# Recognizing a strand and a helix: a nanobody against an FDX-ACB domain

A surface that mixes charged side chains, nonpolar patches and exposed backbone poses an awkward problem, because a partner must displace water from all three and each needs different chemistry in return. The site studied here, where a strand runs beside a helix, belongs to the FDX-ACB domain of the phenylalanine--tRNA ligase beta subunit from Thiobacillus denitrificans. Every structure and effect described came from computational prediction, not from measurement.

Target sequence: SRFPQVRRDLAFVLDAGLAAGDLLAALREAAPASIRAIEVFDDYRGKGVDQNQKSLAIRVVMQDTERTLTDRDVDEAVQKLVDAAARRCSATLR

Starting nanobody: QVQLQESGGGLVQPGSSLRLSCAASGFNFALYYMAWVRQAPGKGPEWVSSIGYSGKGKWYATSVKGRFSISRDNPSKTLYLQMNSLRPEDSAVYYCARSAFVTPRGELDYRGQGTQVTVSS

Folding the sequences together gives this model.
Amino acid sequence: SRFPQVRRDLAFVLDAGLAAGDLLAALREAAPASIRAIEVFDDYRGKGVDQNQKSLAIRVVMQDTERTLTDRDVDEAVQKLVDAAARRCSATLR
Amino acid sequence: QVQLQESGGGLVQPGSSLRLSCAASGFNFALYYMAWVRQAPGKGPEWVSSIGYSGKGKWYATSVKGRFSISRDNPSKTLYLQMNSLRPEDSAVYYCARSAFVTPRGELDYRGQGTQVTVSS
Repeated sequence: SRFPQVRRDLAFVLDAGLAAGDLLAALREAAPASIRAIEVFDDYRGKGVDQNQKSLAIRVVMQDTERTLTDRDVDEAVQKLVDAAARRCSATLR
Repeated sequence: QVQLQESGGGLVQPGSSLRLSCAASGFNFALYYMAWVRQAPGKGPEWVSSIGYSGKGKWYATSVKGRFSISRDNPSKTLYLQMNSLRPEDSAVYYCARSAFVTPRGELDYRGQGTQVTVSS
């Protein structure tokens, strides 16, 4: 596709014992077709995060093969990920 | 259409305080890190401060740390910068900016028109 890719980074706070793979699985299951990739790129524990928790930074790449994604399209897709993270993993945006 | 509108700038004396506001519209404000960037005449843009989604994570340039305080109000879609103990070197146009990233100095994808702050005796 020649339509632009859109990249969003997200940071989730979740239980330190939850594997990054479990979060990724929950996000990938909820992802609409416009989401082409979801990857963890940072795992943070320290100041600003409770001792039993961690922050995972997630890179999301989006693209539609037939049109340019709008900000509304991006926000709706991201909201689906946020909802799934909360429901499946008790993970919230940092 | 993403819009960011800054306000609250002005001409003040050294040691004064100002509070800048930025009204955001056209996007889901709570889903983005936000930032303040400033640009003095003849200089490139300088990152001032960033804030995370909930307002818990806050980051500051060394030059303003301890004097400036960033905050946000997600229900009203408003970003703030409280500037205390202003110095002549703080004189600049201050821009509200949106980031698609979670690093404090990440790429900024939208920026407002700016509000002028001038600190002069």

Residues are numbered sequentially along each chain, without an antibody numbering scheme.

In the starting model, N28, L31 and Y32 of the binder's CDR1 gathered around target R8, D75 and V78. Y53 of CDR2 lay against target A11, L93 and R94. In CDR3, R98 paired with target D71, while A100, F101 and V102 followed the target strand between R7 and A11. Each variant was compared with its parent, the best design up to that point.

## 1. Y53W+V102S

When Y53W+V102S was introduced into the parent, predicted binding weakened. Binder Y53 had hydrogen-bonded to the backbone of target D9 in addition to its packing, and binder V102 had rested on target D9, L10 and A11. The variant could not be placed reliably on the target. Either the larger ring or the small polar serine may have spoiled the fit, and neither was kept.

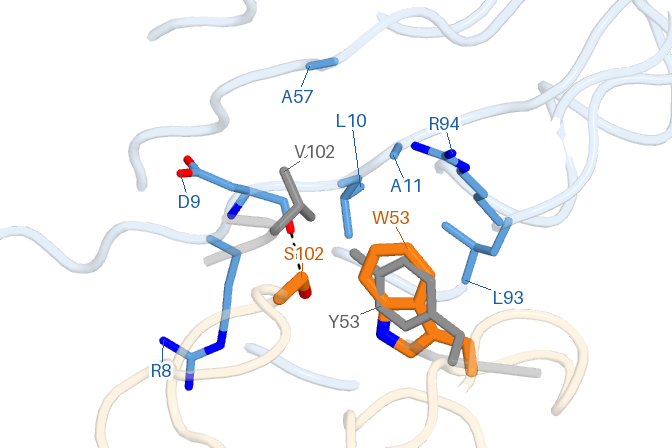
Y53W+V102S near target D9, L10, A11, L93 and R94, with old side chains in gray, new ones in orange and target residues in blue. Each close-up shows one of several predicted models, with close polar atoms joined by dashes; the text counts only contacts that most of the models share.

## 2. R98S

For R98S, the prediction was far worse binding. Binder R98 had formed a salt bridge with D71 on the target helix, and serine has neither the charge nor the reach to replace it. No dependable bound arrangement emerged, which suggested that the ion pair helped to anchor the nanobody. Arginine stayed.

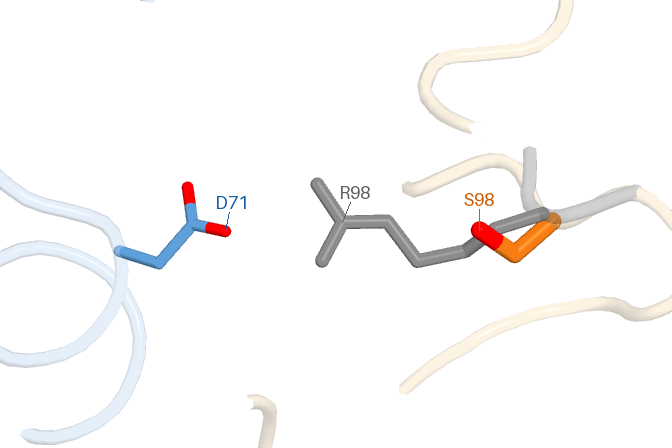
R98S beside target D71, with the variant laid onto the parent's pose.

## 3. Y53W+F101E

The Y53W+F101E variant was predicted to bind far more loosely than the parent. Binder F101 had lain against target R7 and D9, so a glutamate there may have been repelled by the aspartate. The tyrosine's contacts were also at stake, however, and the modelled complex was too uncertain to separate the two effects. The parent stood.

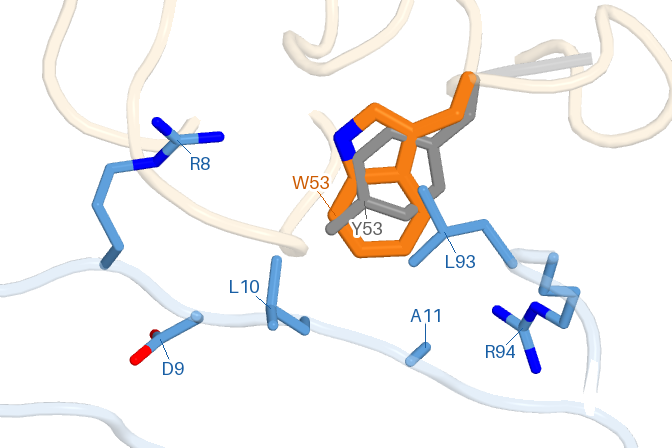
Y53W among target R8, D9, L10, A11, L93 and R94.

## 4. G57D

Computed binding strength for G57D was higher than for the parent. Binder G57 had made no lasting contact, whereas aspartate lay against target R94 and formed a salt bridge with it. Binder S54 also gained a hydrogen bond to that arginine's backbone. A complementary charge at this edge of the site probably explained the gain, and the variant became the parent.

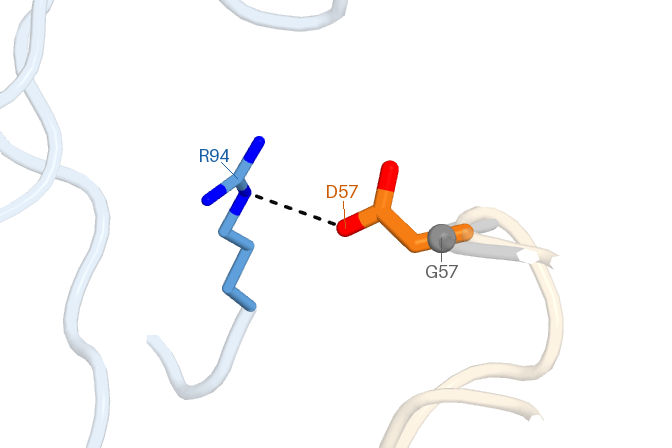
G57D beside target R94.

## 5. G26N

Where G26N was made, predicted affinity was preserved. Neither glycine nor asparagine at this CDR1 position held a steady contact with the target, so the added amide apparently had no partner. The change was not carried forward.

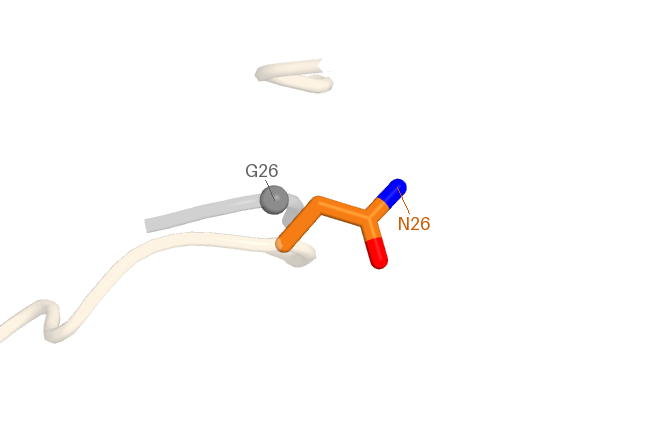
G26N, with no target residue close enough to be drawn.

## 6. G26K

Modelled binding with G26K held. Lysine offered greater length and a positive charge, yet it engaged the target no more consistently than glycine had, despite the acidic residues on the target helix. The parent kept G26.

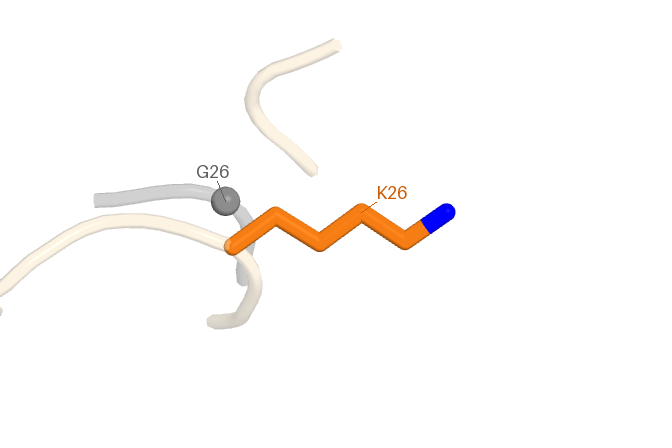
G26K, with no target residue near enough to appear.

## 7. A100Q+V102L

When A100Q+V102L was introduced, predicted binding was greatly weakened. Binder A100 had shared a backbone-to-backbone hydrogen bond with target D9, but glutamine only grazed that residue. Leucine kept the valine's contacts with target D9, L10 and A11 and also reached target A57. One or both changes may have shifted CDR3 away from its backbone pairing, a loss that wider packing did not repay. Both were dropped.

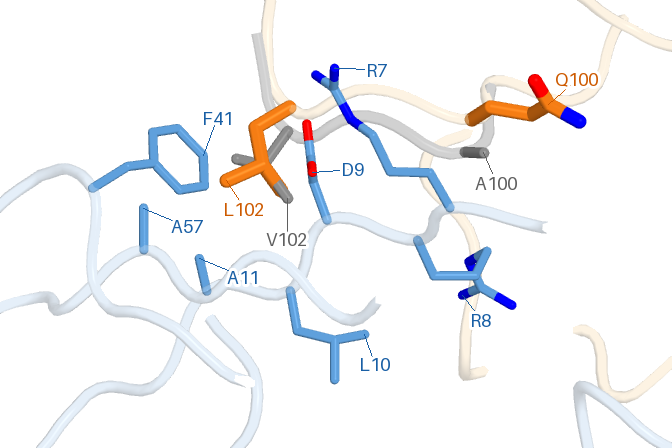
A100Q+V102L along target R7 to A11, with target F41 and A57.

## 8. S54T+F101G

For S54T+F101G, the prediction was far better binding. The local contacts did not explain it: threonine lost the serine's hydrogen bond to the backbone of target R94, and glycine scarcely met target D9, where phenylalanine had packed. Binder Y53 also lost its bond to the backbone of target D9.

Elsewhere, binder E107 gained a salt bridge with target R7. Removing the ring may have let CDR3 settle more comfortably, although neither change was tested alone. Both passed into the new parent.

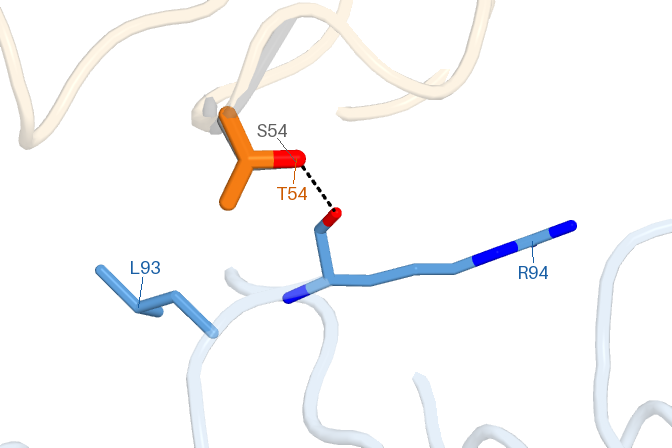
S54T beside target L93 and R94.

## 9. D57G+V102G

The D57G+V102G variant was expected to bind much more loosely than the parent. It removed both the salt bridge from binder D57 to target R94 and the valine side chain that covered target D9, L10 and A11. No convincing complex was obtained, and the cost could not be divided between the two losses. The parent was retained.

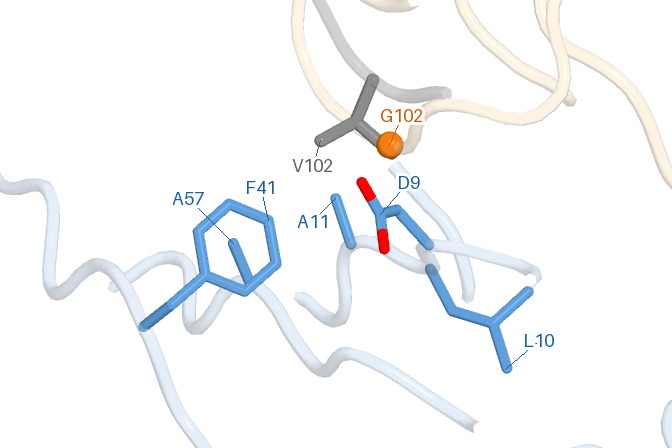
V102G near target D9, L10, A11, F41 and A57.

## 10. A100G+V102I

Computed binding strength for A100G+V102I seemed level with the parent. Glycine preserved the backbone pairing with target D9 and added a backbone hydrogen bond to target R8. Isoleucine, branched at the beta carbon like valine, kept the old packing and extended it to target F41 and A57. The extra contacts brought no clear net gain, and the pair was not adopted.

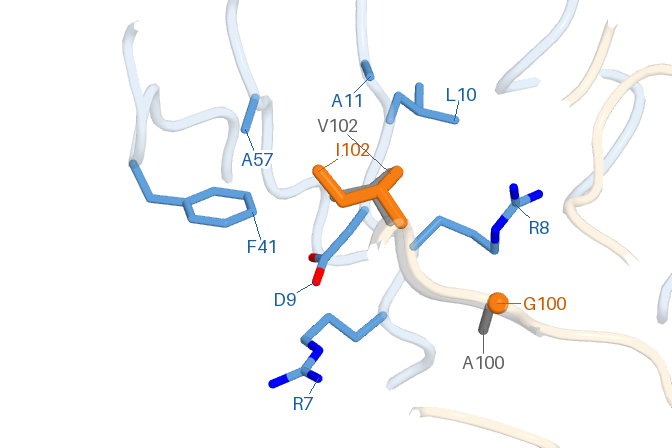
A100G+V102I with target R7 to A11, F41 and A57.

## 11. T54L

Where T54L was made, modelled affinity was essentially unchanged. Binder T54 had only brushed target L93 and R94, while leucine lay more fully against the arginine. Nonpolar contact with this flexible, charged residue was apparently worth little here, and threonine remained.

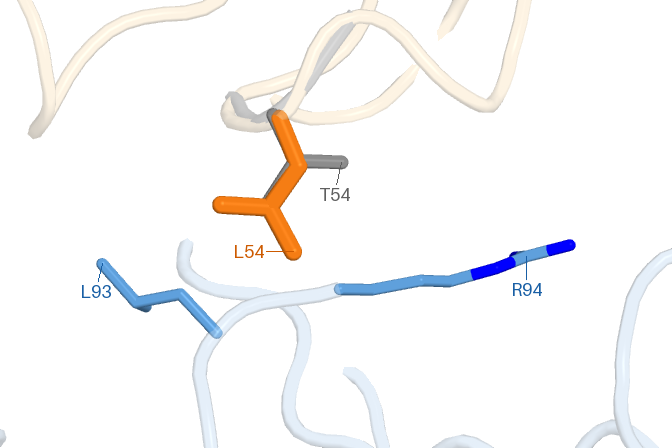
T54L next to target L93 and R94.

## 12. L31N

Predicted binding with L31N worsened sharply. Binder L31 had packed against D75 and V78 on the target helix. Asparagine kept the backbone hydrogen bond to target R8, bonded to target Q79 and touched target L93, but the original packing disappeared, as did that of binder Y32 against target D75. A new polar contact seemed a poor exchange for nonpolar cover of the helix, and leucine stayed.

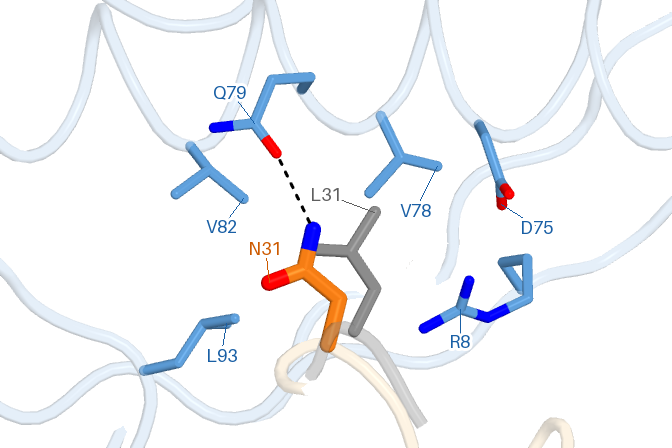
L31N among target R8, D75, V78, Q79, V82 and L93.

## 13. L31G+V102S

When L31G+V102S was introduced, computed binding fell steeply. The changes removed the binder's leucine from target D75 and V78 and its valine from target D9, L10 and A11. The variant had no reliable placement, plausibly because it had lost nonpolar packing on helix and strand at once. It was set aside.

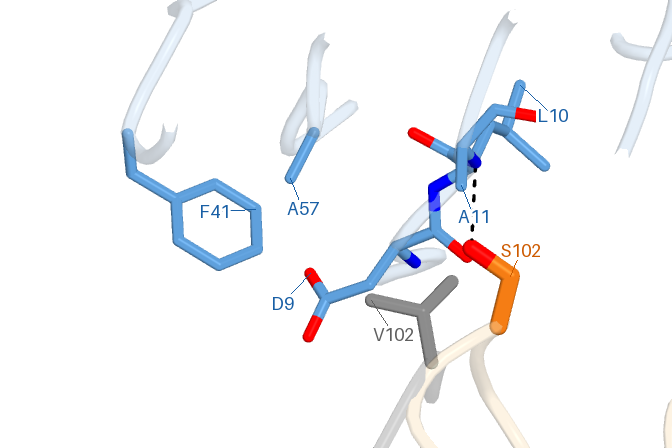
V102S facing target D9, L10, A11, F41 and A57.

## 14. N28S+Y53L

For N28S+Y53L, the prediction was worse binding. Serine kept the asparagine's contacts with target D75 and added a hydrogen bond there, but lost one to target Q79. In this parent, binder Y53 packed against target A11 and bonded to its backbone; leucine did neither, retaining only target L93 and R94. Binder Y33 gained a bond to the backbone of target R94, but the losses at either changed position may have outweighed it. The parent stood.

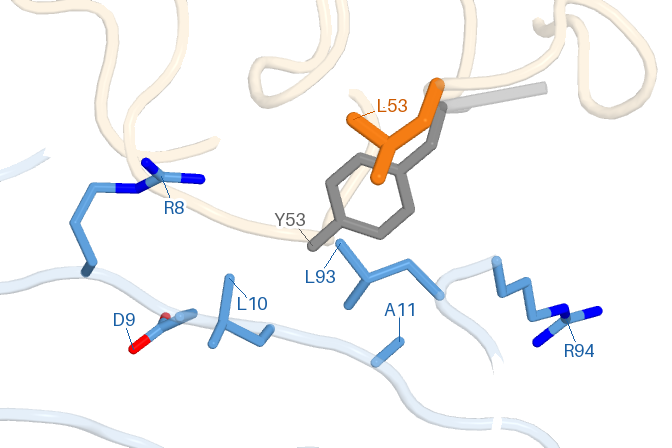
Y53L near target R8 to A11, L93 and R94.

## 15. E107F

The E107F variant was predicted to be on par with the parent. The salt bridge from binder E107 to target R7 gave way to a glancing contact with the ring. That bridge therefore seemed dispensable, and was unlikely to account by itself for the large gain in variant 8. Glutamate was retained.

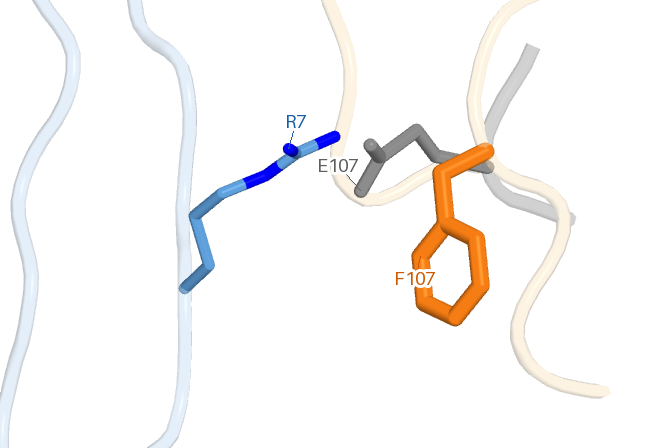
E107F beside target R7.

## 16. V102F+E107D

Modelled binding strength for V102F+E107D was far lower than for the parent. Phenylalanine added target F41 and A57 to the valine's contacts, but binder Y53 lost both its packing and its hydrogen bond at target A11. Aspartate kept the salt bridge to target R7 while bringing its negative charge close to target D9. Crowding, repulsion or both could have been responsible, and neither change was kept.

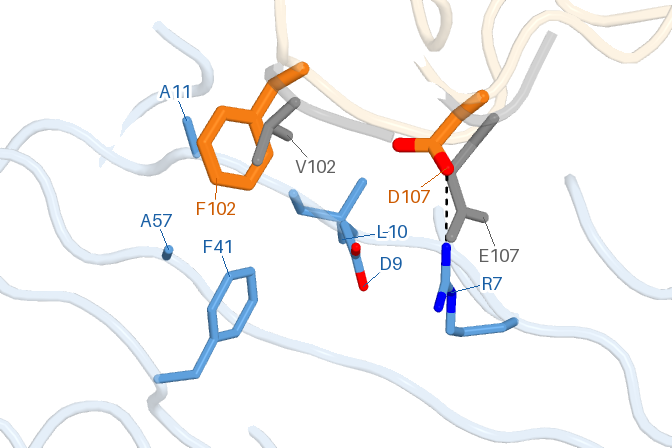
V102F+E107D with target R7, D9, L10, A11, F41 and A57.

## 17. G26I+Y110F

Where G26I+Y110F was made, expected affinity was preserved. Binder G26 and Y110 had each made only marginal contact with target D71 in this parent, and neither replacement touched the target steadily. Both positions appeared peripheral, and the parent was unchanged.

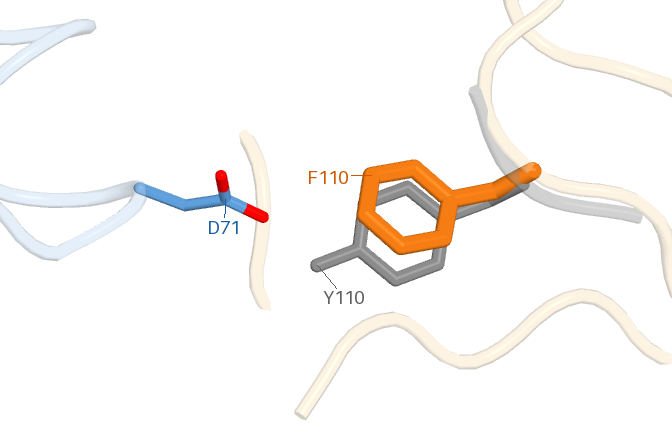
Y110F near target D71.

## 18. Y53F+A100I

Predicted binding with Y53F+A100I improved. Phenylalanine gave up the tyrosine's hydrogen bond to the backbone of target A11, but still packed against target A11, L93 and R94 and now met target L10. Isoleucine preserved the backbone pairing with target D9 and added packing against target R8. Better nonpolar contact at either position could have supplied the gain, and both changes were kept.

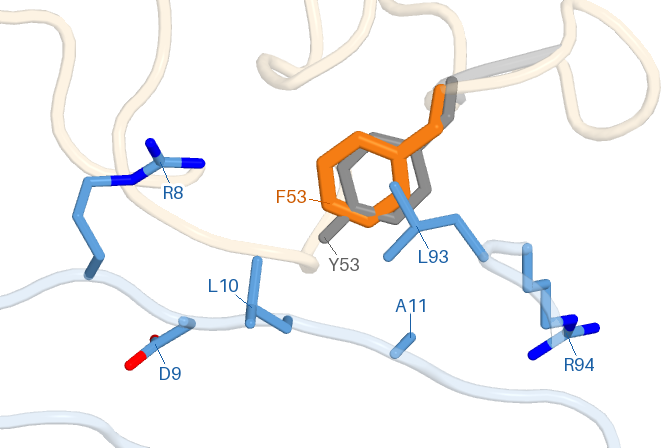
Y53F among target R8, D9, L10, A11, L93 and R94.

## The resulting design and the preferences of the site

Variant 18 was the best design overall. It carried Y53F+S54T+G57D+A100I+F101G and was predicted to bind far better than the starting nanobody, with a confidently modelled interface.

Final sequence: QVQLQESGGGLVQPGSSLRLSCAASGFNFALYYMAWVRQAPGKGPEWVSSIGFTGKDKWYATSVKGRFSISRDNPSKTLYLQMNSLRPEDSAVYYCARSIGVTPRGELDYRGQGTQVTVSS

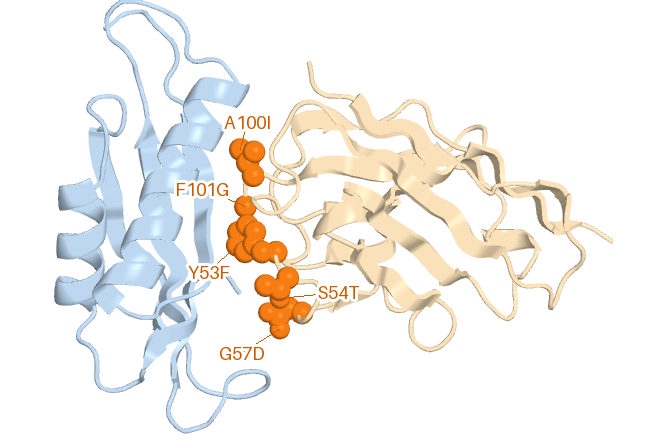
The whole final complex, with the target in pale blue, the binder in pale orange and the side chains that differ from the start as orange spheres.

On the target helix, the predictions favored a nonpolar leucine at binder position 31 against target D75 and V78, and an arginine at 98 paired with target D71. These had the clearest support, since a single change at either was very costly. Binder N28 and Y32 supplied the surrounding hydrogen bonds. In CDR2, the predictions favored an aspartate at 57 opposite target R94 and, on the evidence of paired changes only, a six-membered aromatic ring at 53.

Along the target strand, the favored designs kept the backbone of binder residue 100 bonded to target D9, which glycine, alanine and isoleucine all allowed. They had glycine at 101 and a beta-branched valine or isoleucine at 102, although none of these three positions was varied alone. Binder positions 26, 54, 107 and 110 tolerated substitution.

The predictions argued against short polar residues at binder positions 31 and 98. More tentatively, they disfavored tryptophan or leucine at 53, glutamine at 100, acidic groups close to target D9, and glycine, serine, leucine or phenylalanine at 102. Added contacts were no guarantee of a gain: the designs that fared best kept the helix packing, the ion pair with target D71 and the backbone pairing with the strand intact together.